Biochemist: The target is Immunity protein 51 from Actinokineospora iranica, possibly just one domain of it: MILNWPVLVFDFDLVPYVVHDQRYLVGIAESPETVDELVAVFDSEGNRFRVEFTGEIPGLIPEGGDAEELRGMVRQAVTRYPKEFTKVLQAAEIDTLPISDLVRLVCARIKV

The starting nanobody, numbered sequentially along the chain: QVQLQESGGGLVQAGSSLRLACAATGSDPEILAMGWYRQAPGKQRGMVAIIRLSGRTKYADSVKGRFTISRDNAKNTVYLQMNSLKPEDTATYYCHALVMFSEDGEVIRTKYWGQGTQVTVSS

Folding the sequences together gives this model.
Amino acid sequence: MILNWPVLVFDFDLVPYVVHDQRYLVGIAESPETVDELVAVFDSEGNRFRVEFTGEIPGLIPEGGDAEELRGMVRQAVTRYPKEFTKVLQAAEIDTLPISDLVRLVCARIKV
Amino acid sequence: QVQLQESGGGLVQAGSSLRLACAATGSDPEILAMGWYRQAPGKQRGMVAIIRLSGRTKYADSVKGRFTISRDNAKNTVYLQMNSLKPEDTATYYCHALVMFSEDGEVIRTKYWGQGTQVTVSS
């Protein structure tokens, strides 16, 4: 499985992060306490990964699963943070875009 | 915009306790996490304790069992109860908040820092 950057990462609170490359991944997973809170990763094609350390270096390991899980997670994030997301992501976009387009859309609308 | 106001620092003897407070004010940001970092002279700023919106907490190993972080969500205020203080705990303590807001059709995650409060522990 080939990793396609950027990747969309969700933490335990369903807060999404956009990770543009390995350096950004090191930045968000720099501490063991933050790595344990990264619960889902989707690349730009909708393929699922998990974060795993080899020594002190975080990496993305392919994880099987249904790419449609992304749609559910985006919907849950919007439901949980409606003030922040209702003006940014529309229900029709979340419900109808192909998964890879949805990842790219969300990545384009989240800034760090 | 979020502003963080720390209070509760001071000079104490080793073995004493202190309680820090940090109040977050601002119009409508979603505060995802609040916490405390500390920096001693010549050292890098390091995490002390974090409490997330869910209530989940994290602590630096050096303070586990001695420090407790808590949050009053109604007041957007975080507290750090520091017990059994040691000279090694001497530092400037900075309140930290991770926030999320929307602007111009985008969601922005950013960090805010307080001005810092000095904690000095004499032997």
């Amino acid at each position: 499985m080939i990793l396609n950057w950027p990747v969309l990462v969700f933490d335990f609170d369903l807060v999404p992060y956009v990770v543009h490359d390995q350096r950004y991944l090191v930045g968000i997973a720099e501490s063991p306490e933050t790595v344990d809170e990264l619960v889902a990763v989707f690349d730009s094609e909708g393929n699922r990964f998990r974060v795993e350390f080899t020594g002190e270096i975080p990496g993305l390991i392919p994880e099987g699963g249904d790419a449609e899980e992304l749609r559910g997670m985006v919907r849950q994030a919007v439901t949980r943070y409606p003030k922040e997301f209702t003006k940014v992501l529309q229900a029709a976009e979340i419900d109808t875009l192909p998964i890879s387009d949805l990842v790219r859309l969300v990545c384009a609308r989240i800034k760090v | 915009q979020v502003q963080l106001q720390e209070s509760g620092g001071g000079l104490v003897q080793a073995g004493s306790s202190l309680r820090l407070a940090c109040a977050a004010t601002g119009s409508d940001p979603e505060i995802l996490a609040m916490g405390w970092y500390r920096q001693a002279p010549g050292k890098q700023r390091g995490m002390v304790a974090i409490i997330r919106l869910s209530g989940r907490t994290k602590y630096a190993d050096s303070v586990k069992g001695r420090f407790t972080i808590s949050r009053d969500n109604a007041k957007n205020t975080v507290y750090l109860q520091m017990n059994s203080l040691k000279p090694e705990d001497t530092a400037t303590y900075y309140c930290h908040a991770l926030v999320m807001f929307s602007e111009d059709g985008e969601v922005i995650r950013t960090k805010y820092w307080g001005q810092g409060t000095q904690v000095t522990v004499s032997s």

Structural biologist: All structures and binding effects here are computed, not measured.

Biochemist: The first trial is S54→T in the binder's CDR2, where serine rests against target F12 and hydrogen-bonds to D13. True or false: this strengthens binding.

Structural biologist: False; predicted binding is essentially unchanged, so serine stays. Threonine keeps the hydrogen bond and leans on D13 instead of F12. The shared hydroxyl probably makes them interchangeable.

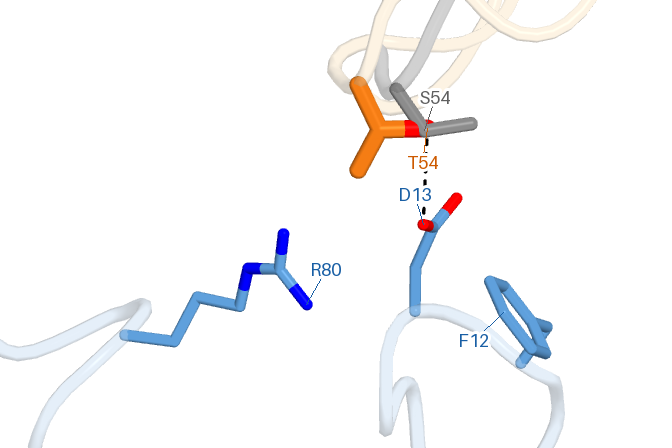
S54→T beside target F12, D13 and R80, with the old side chain gray, the new one orange and target residues blue. The close-ups each come from a single predicted structure, whose polar contacts are dashed; only those that persist from model to model count as bonds in the text.

Biochemist: Next door, binder L53 only grazes target D13 and Y81. Where does L53→I stand relative to the starting design?

Structural biologist: Ahead in predicted binding, and it becomes the best design so far. Isoleucine settles against D13, while binder R109 gains a hydrogen bond to the target's P16 backbone. Branching nearer the main chain may give a snugger fit.

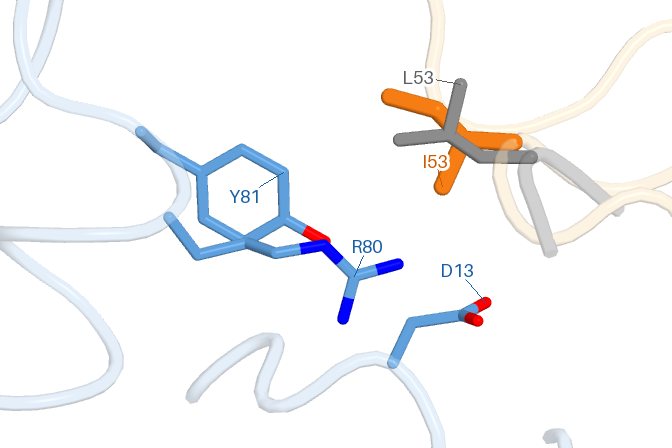
L53→I with target D13, R80 and Y81.

Biochemist: In CDR3, M100 lies against target Y81, E84 and F85. M100→K: good idea or bad?

Structural biologist: Bad; predicted binding drops sharply, and methionine stays. The variant has no reliable docking position, so its contacts are unknown. Burying a charge against aromatic rings is probably costly, even with E84 nearby.

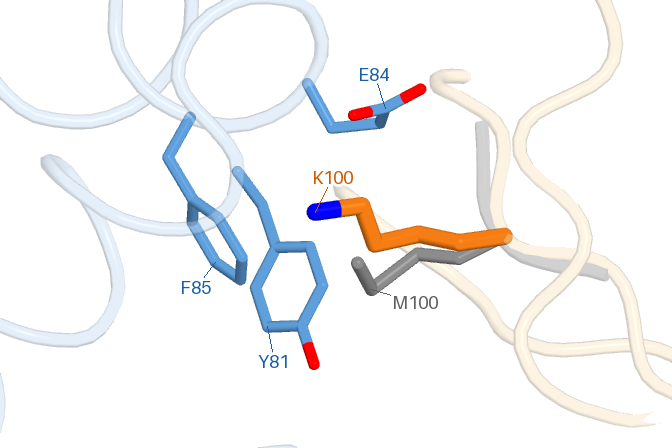
M100→K laid onto the earlier design's pose, with target Y81, E84 and F85.

Biochemist: CDR2's R52 forms salt bridges with target D11 and D13 and hydrogen-bonds to the E33 backbone. Does R52→M damage the interface?

Structural biologist: Yes, binding is expected to suffer, so arginine stays. Methionine merely rests on target E37. It offers length without charge or hydrogen-bond donors, which this acidic patch seems to need.

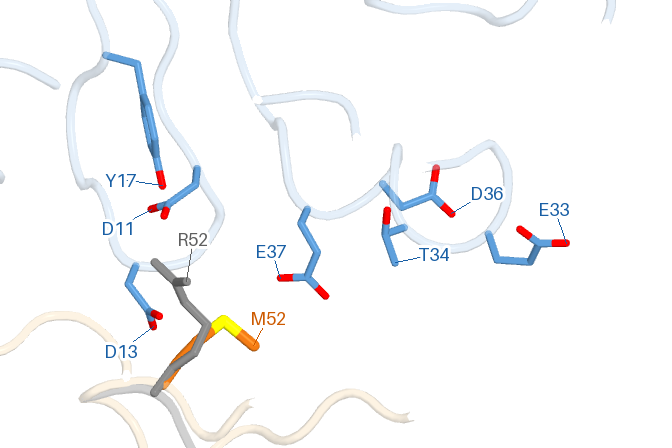
R52→M with target residues including D11, D13, E33 and E37.

Biochemist: G105 in CDR3 has only faint contact with target K87, V88 and R109. What consequence does G105→P have?

Structural biologist: Predicted binding becomes much weaker, with no trustworthy pose, and glycine is kept. Glycine can adopt backbone angles that proline cannot, so the mutation may distort the loop.

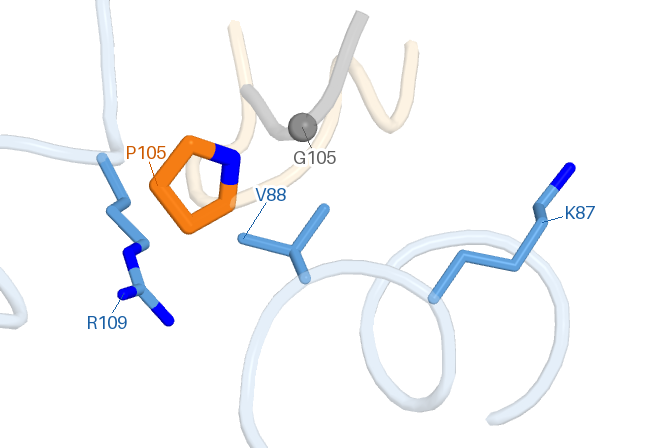
G105→P laid onto the earlier design's pose, with target K87, V88 and R109.

Biochemist: CDR1's P29 brushes target K83 and E84. True or false: P29→K strengthens binding.

Structural biologist: False; modelled binding gets weaker, and proline stays. Lysine skims E84 without forming a salt bridge, and binder framework residue Y37 loses its hydrogen bond to target E33. Positive charge near K83 may be unwelcome, though the contacts don't settle it.

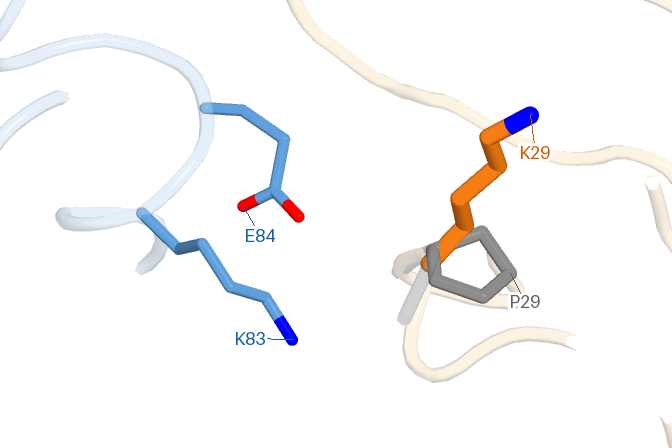
P29→K with target K83 and E84.

Biochemist: Binder R109, in CDR3, lies on target Y17, hydrogen-bonds to the P16 backbone and pairs backbone to backbone with target K111. Where does R109→L stand against the best design so far?

Structural biologist: Ahead in the predictions, and it is carried forward with I53. Leucine gives up the P16 bond, keeps the backbone pairing and nestles among target V15, Y17 and V112. That largely hydrophobic surface probably suits a compact nonpolar side chain better than a charged one.

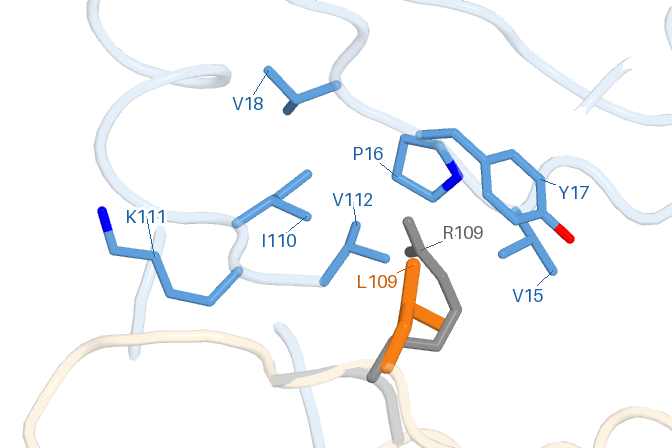
R109→L with target residues including V15, P16, Y17, K111 and V112.

Biochemist: CDR1's L32 sits against target V15 and Y81. L32→F: good idea or bad?

Structural biologist: Bad; computed affinity drops, so leucine stays. The ring keeps V15 but trades Y81 for Y17. Further off, binder M47 and I50 leave target P32, and binder Y37 switches from target E33 to target E30. The extra bulk may shift how the nanobody sits.

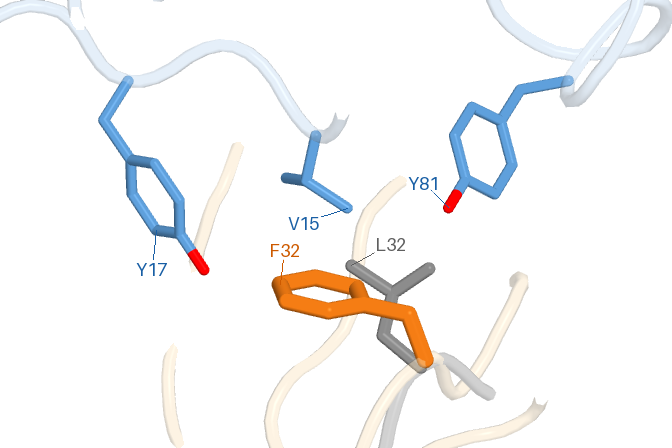
L32→F with target V15, Y17 and Y81.

Biochemist: Also in CDR1, D28 holds target K83 through a salt bridge and a backbone hydrogen bond. Does D28→T damage the interface?

Structural biologist: Yes, predicted binding suffers, and aspartate stays. Threonine makes no lasting contact, and the binder's hold on target P32 and E33 loosens too. A neutral side chain cannot pair with the lysine's charge, which may explain part of the loss.

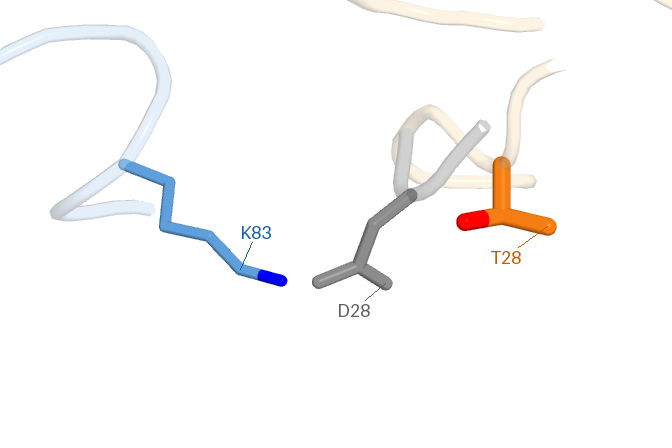
D28→T with target K83.

Biochemist: The binder's own K111, in CDR3, lightly touches target S31 and E33. What does K111→Q do?

Structural biologist: Binding is predicted to weaken, so lysine is retained. Glutamine finds no stable partner, and binder Y37, M47 and I50 again lose their contacts with target P32 and E33. Even a loosely placed positive charge may help beside that glutamate.

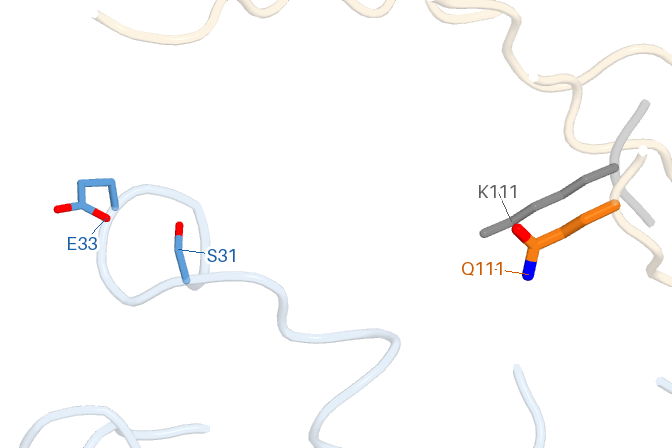
Binder K111→Q with target S31 and E33.

Biochemist: Back to binder L32, against target V15 and Y81. True or false: L32→Q strengthens binding.

Structural biologist: False; predicted binding gets weaker, and leucine remains. Glutamine touches the same residues, but binder D28 lets go of target K83 and binder E30 leaves Y81. An amide probably suits this nonpolar spot poorly. Together with the phenylalanine result, that suggests both size and hydrophobicity matter.

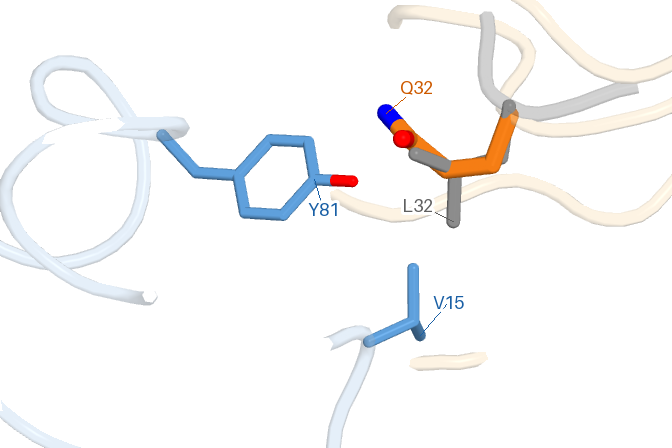
L32→Q with target V15 and Y81.

Biochemist: G105→P comes up again, now with L109 in the binder and the glycine just grazing target V88 and R109. Where does it stand against the best design so far?

Structural biologist: Behind in predicted binding, though by less than before, and glycine stays. Proline makes the same faint contacts, while the binder's grip on target P32 and E33 slips. Local contacts don't explain the loss; a constrained loop remains plausible.

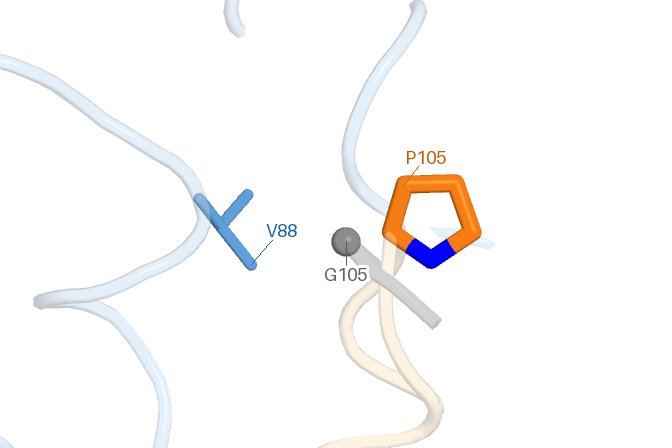
G105→P with target V88.

Biochemist: CDR3's E106 lies against target K111 and forms a salt bridge with it. E106→F: good idea or bad?

Structural biologist: Good; predicted affinity rises, making this the best design so far. The ring lies against target R109 and K111, and binder K58 gains a salt bridge to target E37. Arginine and lysine have long hydrocarbon stems, and covering them may be worth more than an exposed ion pair.

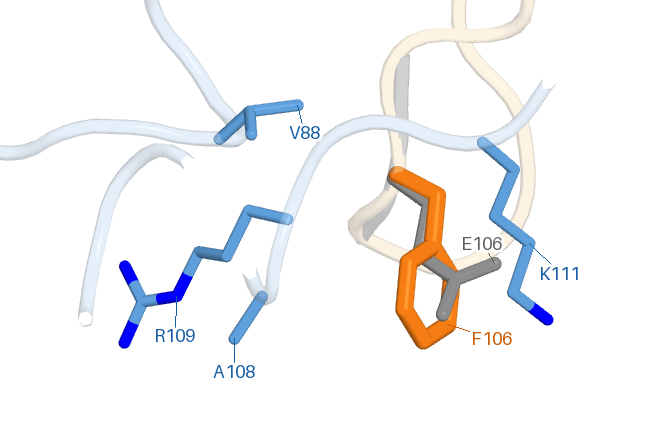
E106→F with target V88, A108, R109 and K111.

Biochemist: Its neighbour V107 touches target F85 and V88 and pairs its backbone with target R109 and K111. Does V107→Y damage the interface?

Structural biologist: Yes, predicted binding suffers badly, so valine stays. Tyrosine keeps those contacts, reaches target P16 and I110, and hydrogen-bonds to the P16 backbone, although binder K58 loses target E37. The added contacts don't explain so large a drop. Perhaps the ring strains a site sized for valine.

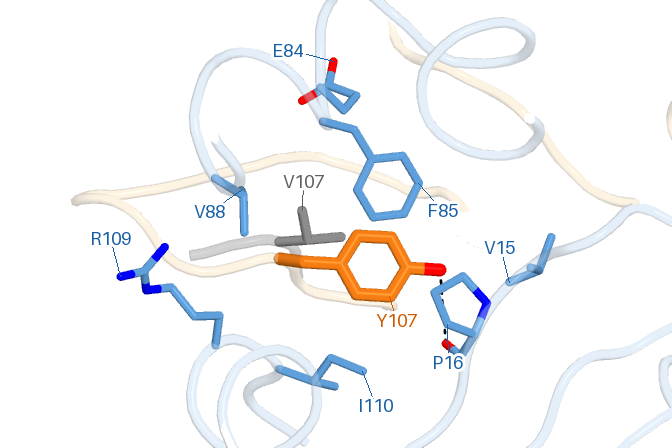
V107→Y with target residues including P16, F85, V88, R109 and I110.

Biochemist: Binder P29 still sits at the fringe of target K83 and E84. What consequence does P29→F have?

Structural biologist: Essentially none for predicted binding, and proline is kept. Phenylalanine only skims E84, and binder D28 loses its bonds to K83 without evident cost. Proline therefore seems replaceable, and lysine's earlier penalty may reflect its charge.

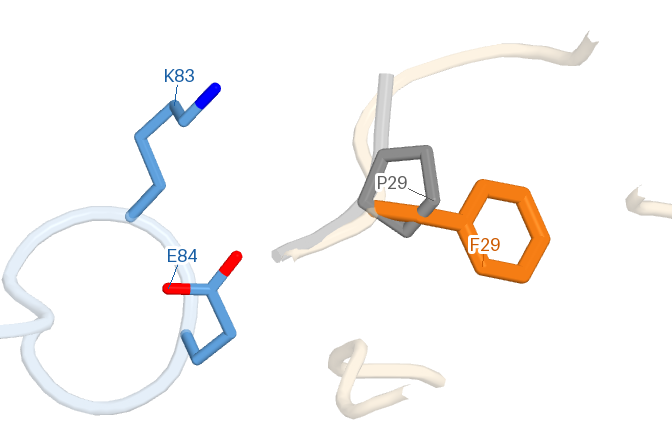
P29→F with target K83 and E84.

Biochemist: In the best design so far, D28 retains its salt bridge and backbone hydrogen bond to target K83. True or false: D28→Y strengthens binding.

Structural biologist: False; computed binding gets weaker, and aspartate stays. Tyrosine hardly reaches K83, and binder K58, H96 and K111 lose interactions with target E37, E33 and S31, respectively. Both replacements at position 28 remove the charge and weaken predicted binding. But P29→F breaks the same bridge harmlessly, so the wider shifts may matter too.

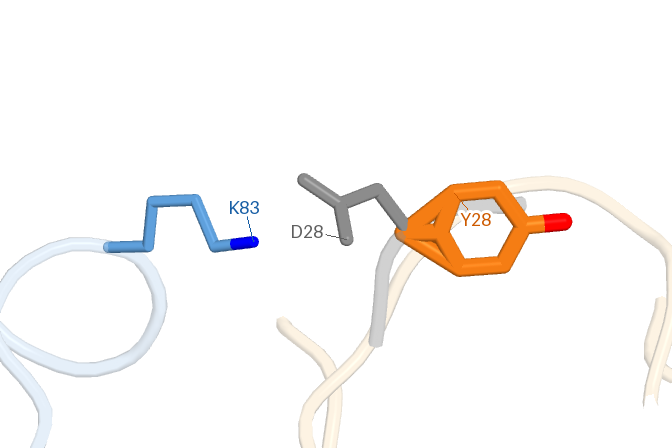
D28→Y with target K83.

Biochemist: Which design is best overall?

Structural biologist: The one carrying L53→I/E106→F/R109→L, which has a confidently modelled interface and far better predicted binding than the start: QVQLQESGGGLVQAGSSLRLACAATGSDPEILAMGWYRQAPGKQRGMVAIIRISGRTKYADSVKGRFTISRDNAKNTVYLQMNSLKPEDTATYYCHALVMFSEDGFVILTKYWGQGTQVTVSS

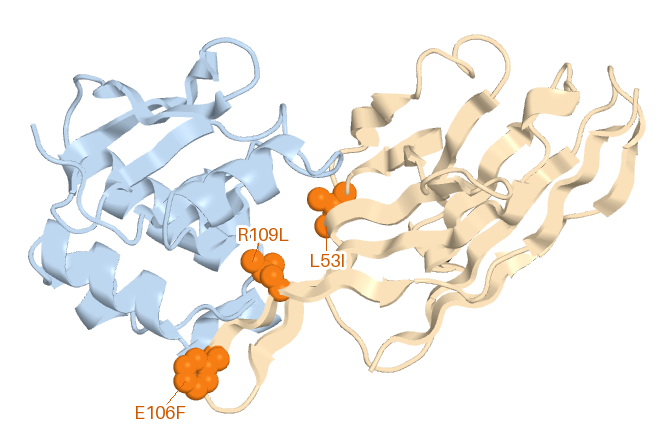
The whole final complex, with the target pale blue, the binder pale orange and side chains that differ from the start as orange spheres.

Biochemist: So what does this target want from a binder?

Structural biologist: The predictions favor a CDR3 that pairs its backbone with target R109 and K111 and supplies well-sized nonpolar side chains. That means phenylalanine at 106 over those basic residues, a small valine at 107 against F85 and V88, and leucine at 109 among V15, Y17 and V112. Methionine at 100 and CDR1's leucine at 32 cover the surface around target Y81.

The acidic regions favor positive partners. Binder R52 engages target D11, D13 and E37, with R56 and K58 also reaching E37, and binder K111 pairs with target E33 in the final model. Beside target D13, the predictions prefer isoleucine at 53 and accept serine or threonine at 54. Near target K83, they prefer aspartate at 28.

They argue against neutralizing binder positions 28, 52 or 111, placing lysine at 29 or 100, and replacing glycine 105 with proline. They also disfavor glutamine at 32, phenylalanine there and tyrosine at 107, where touching more of the target does not bring stronger predicted binding.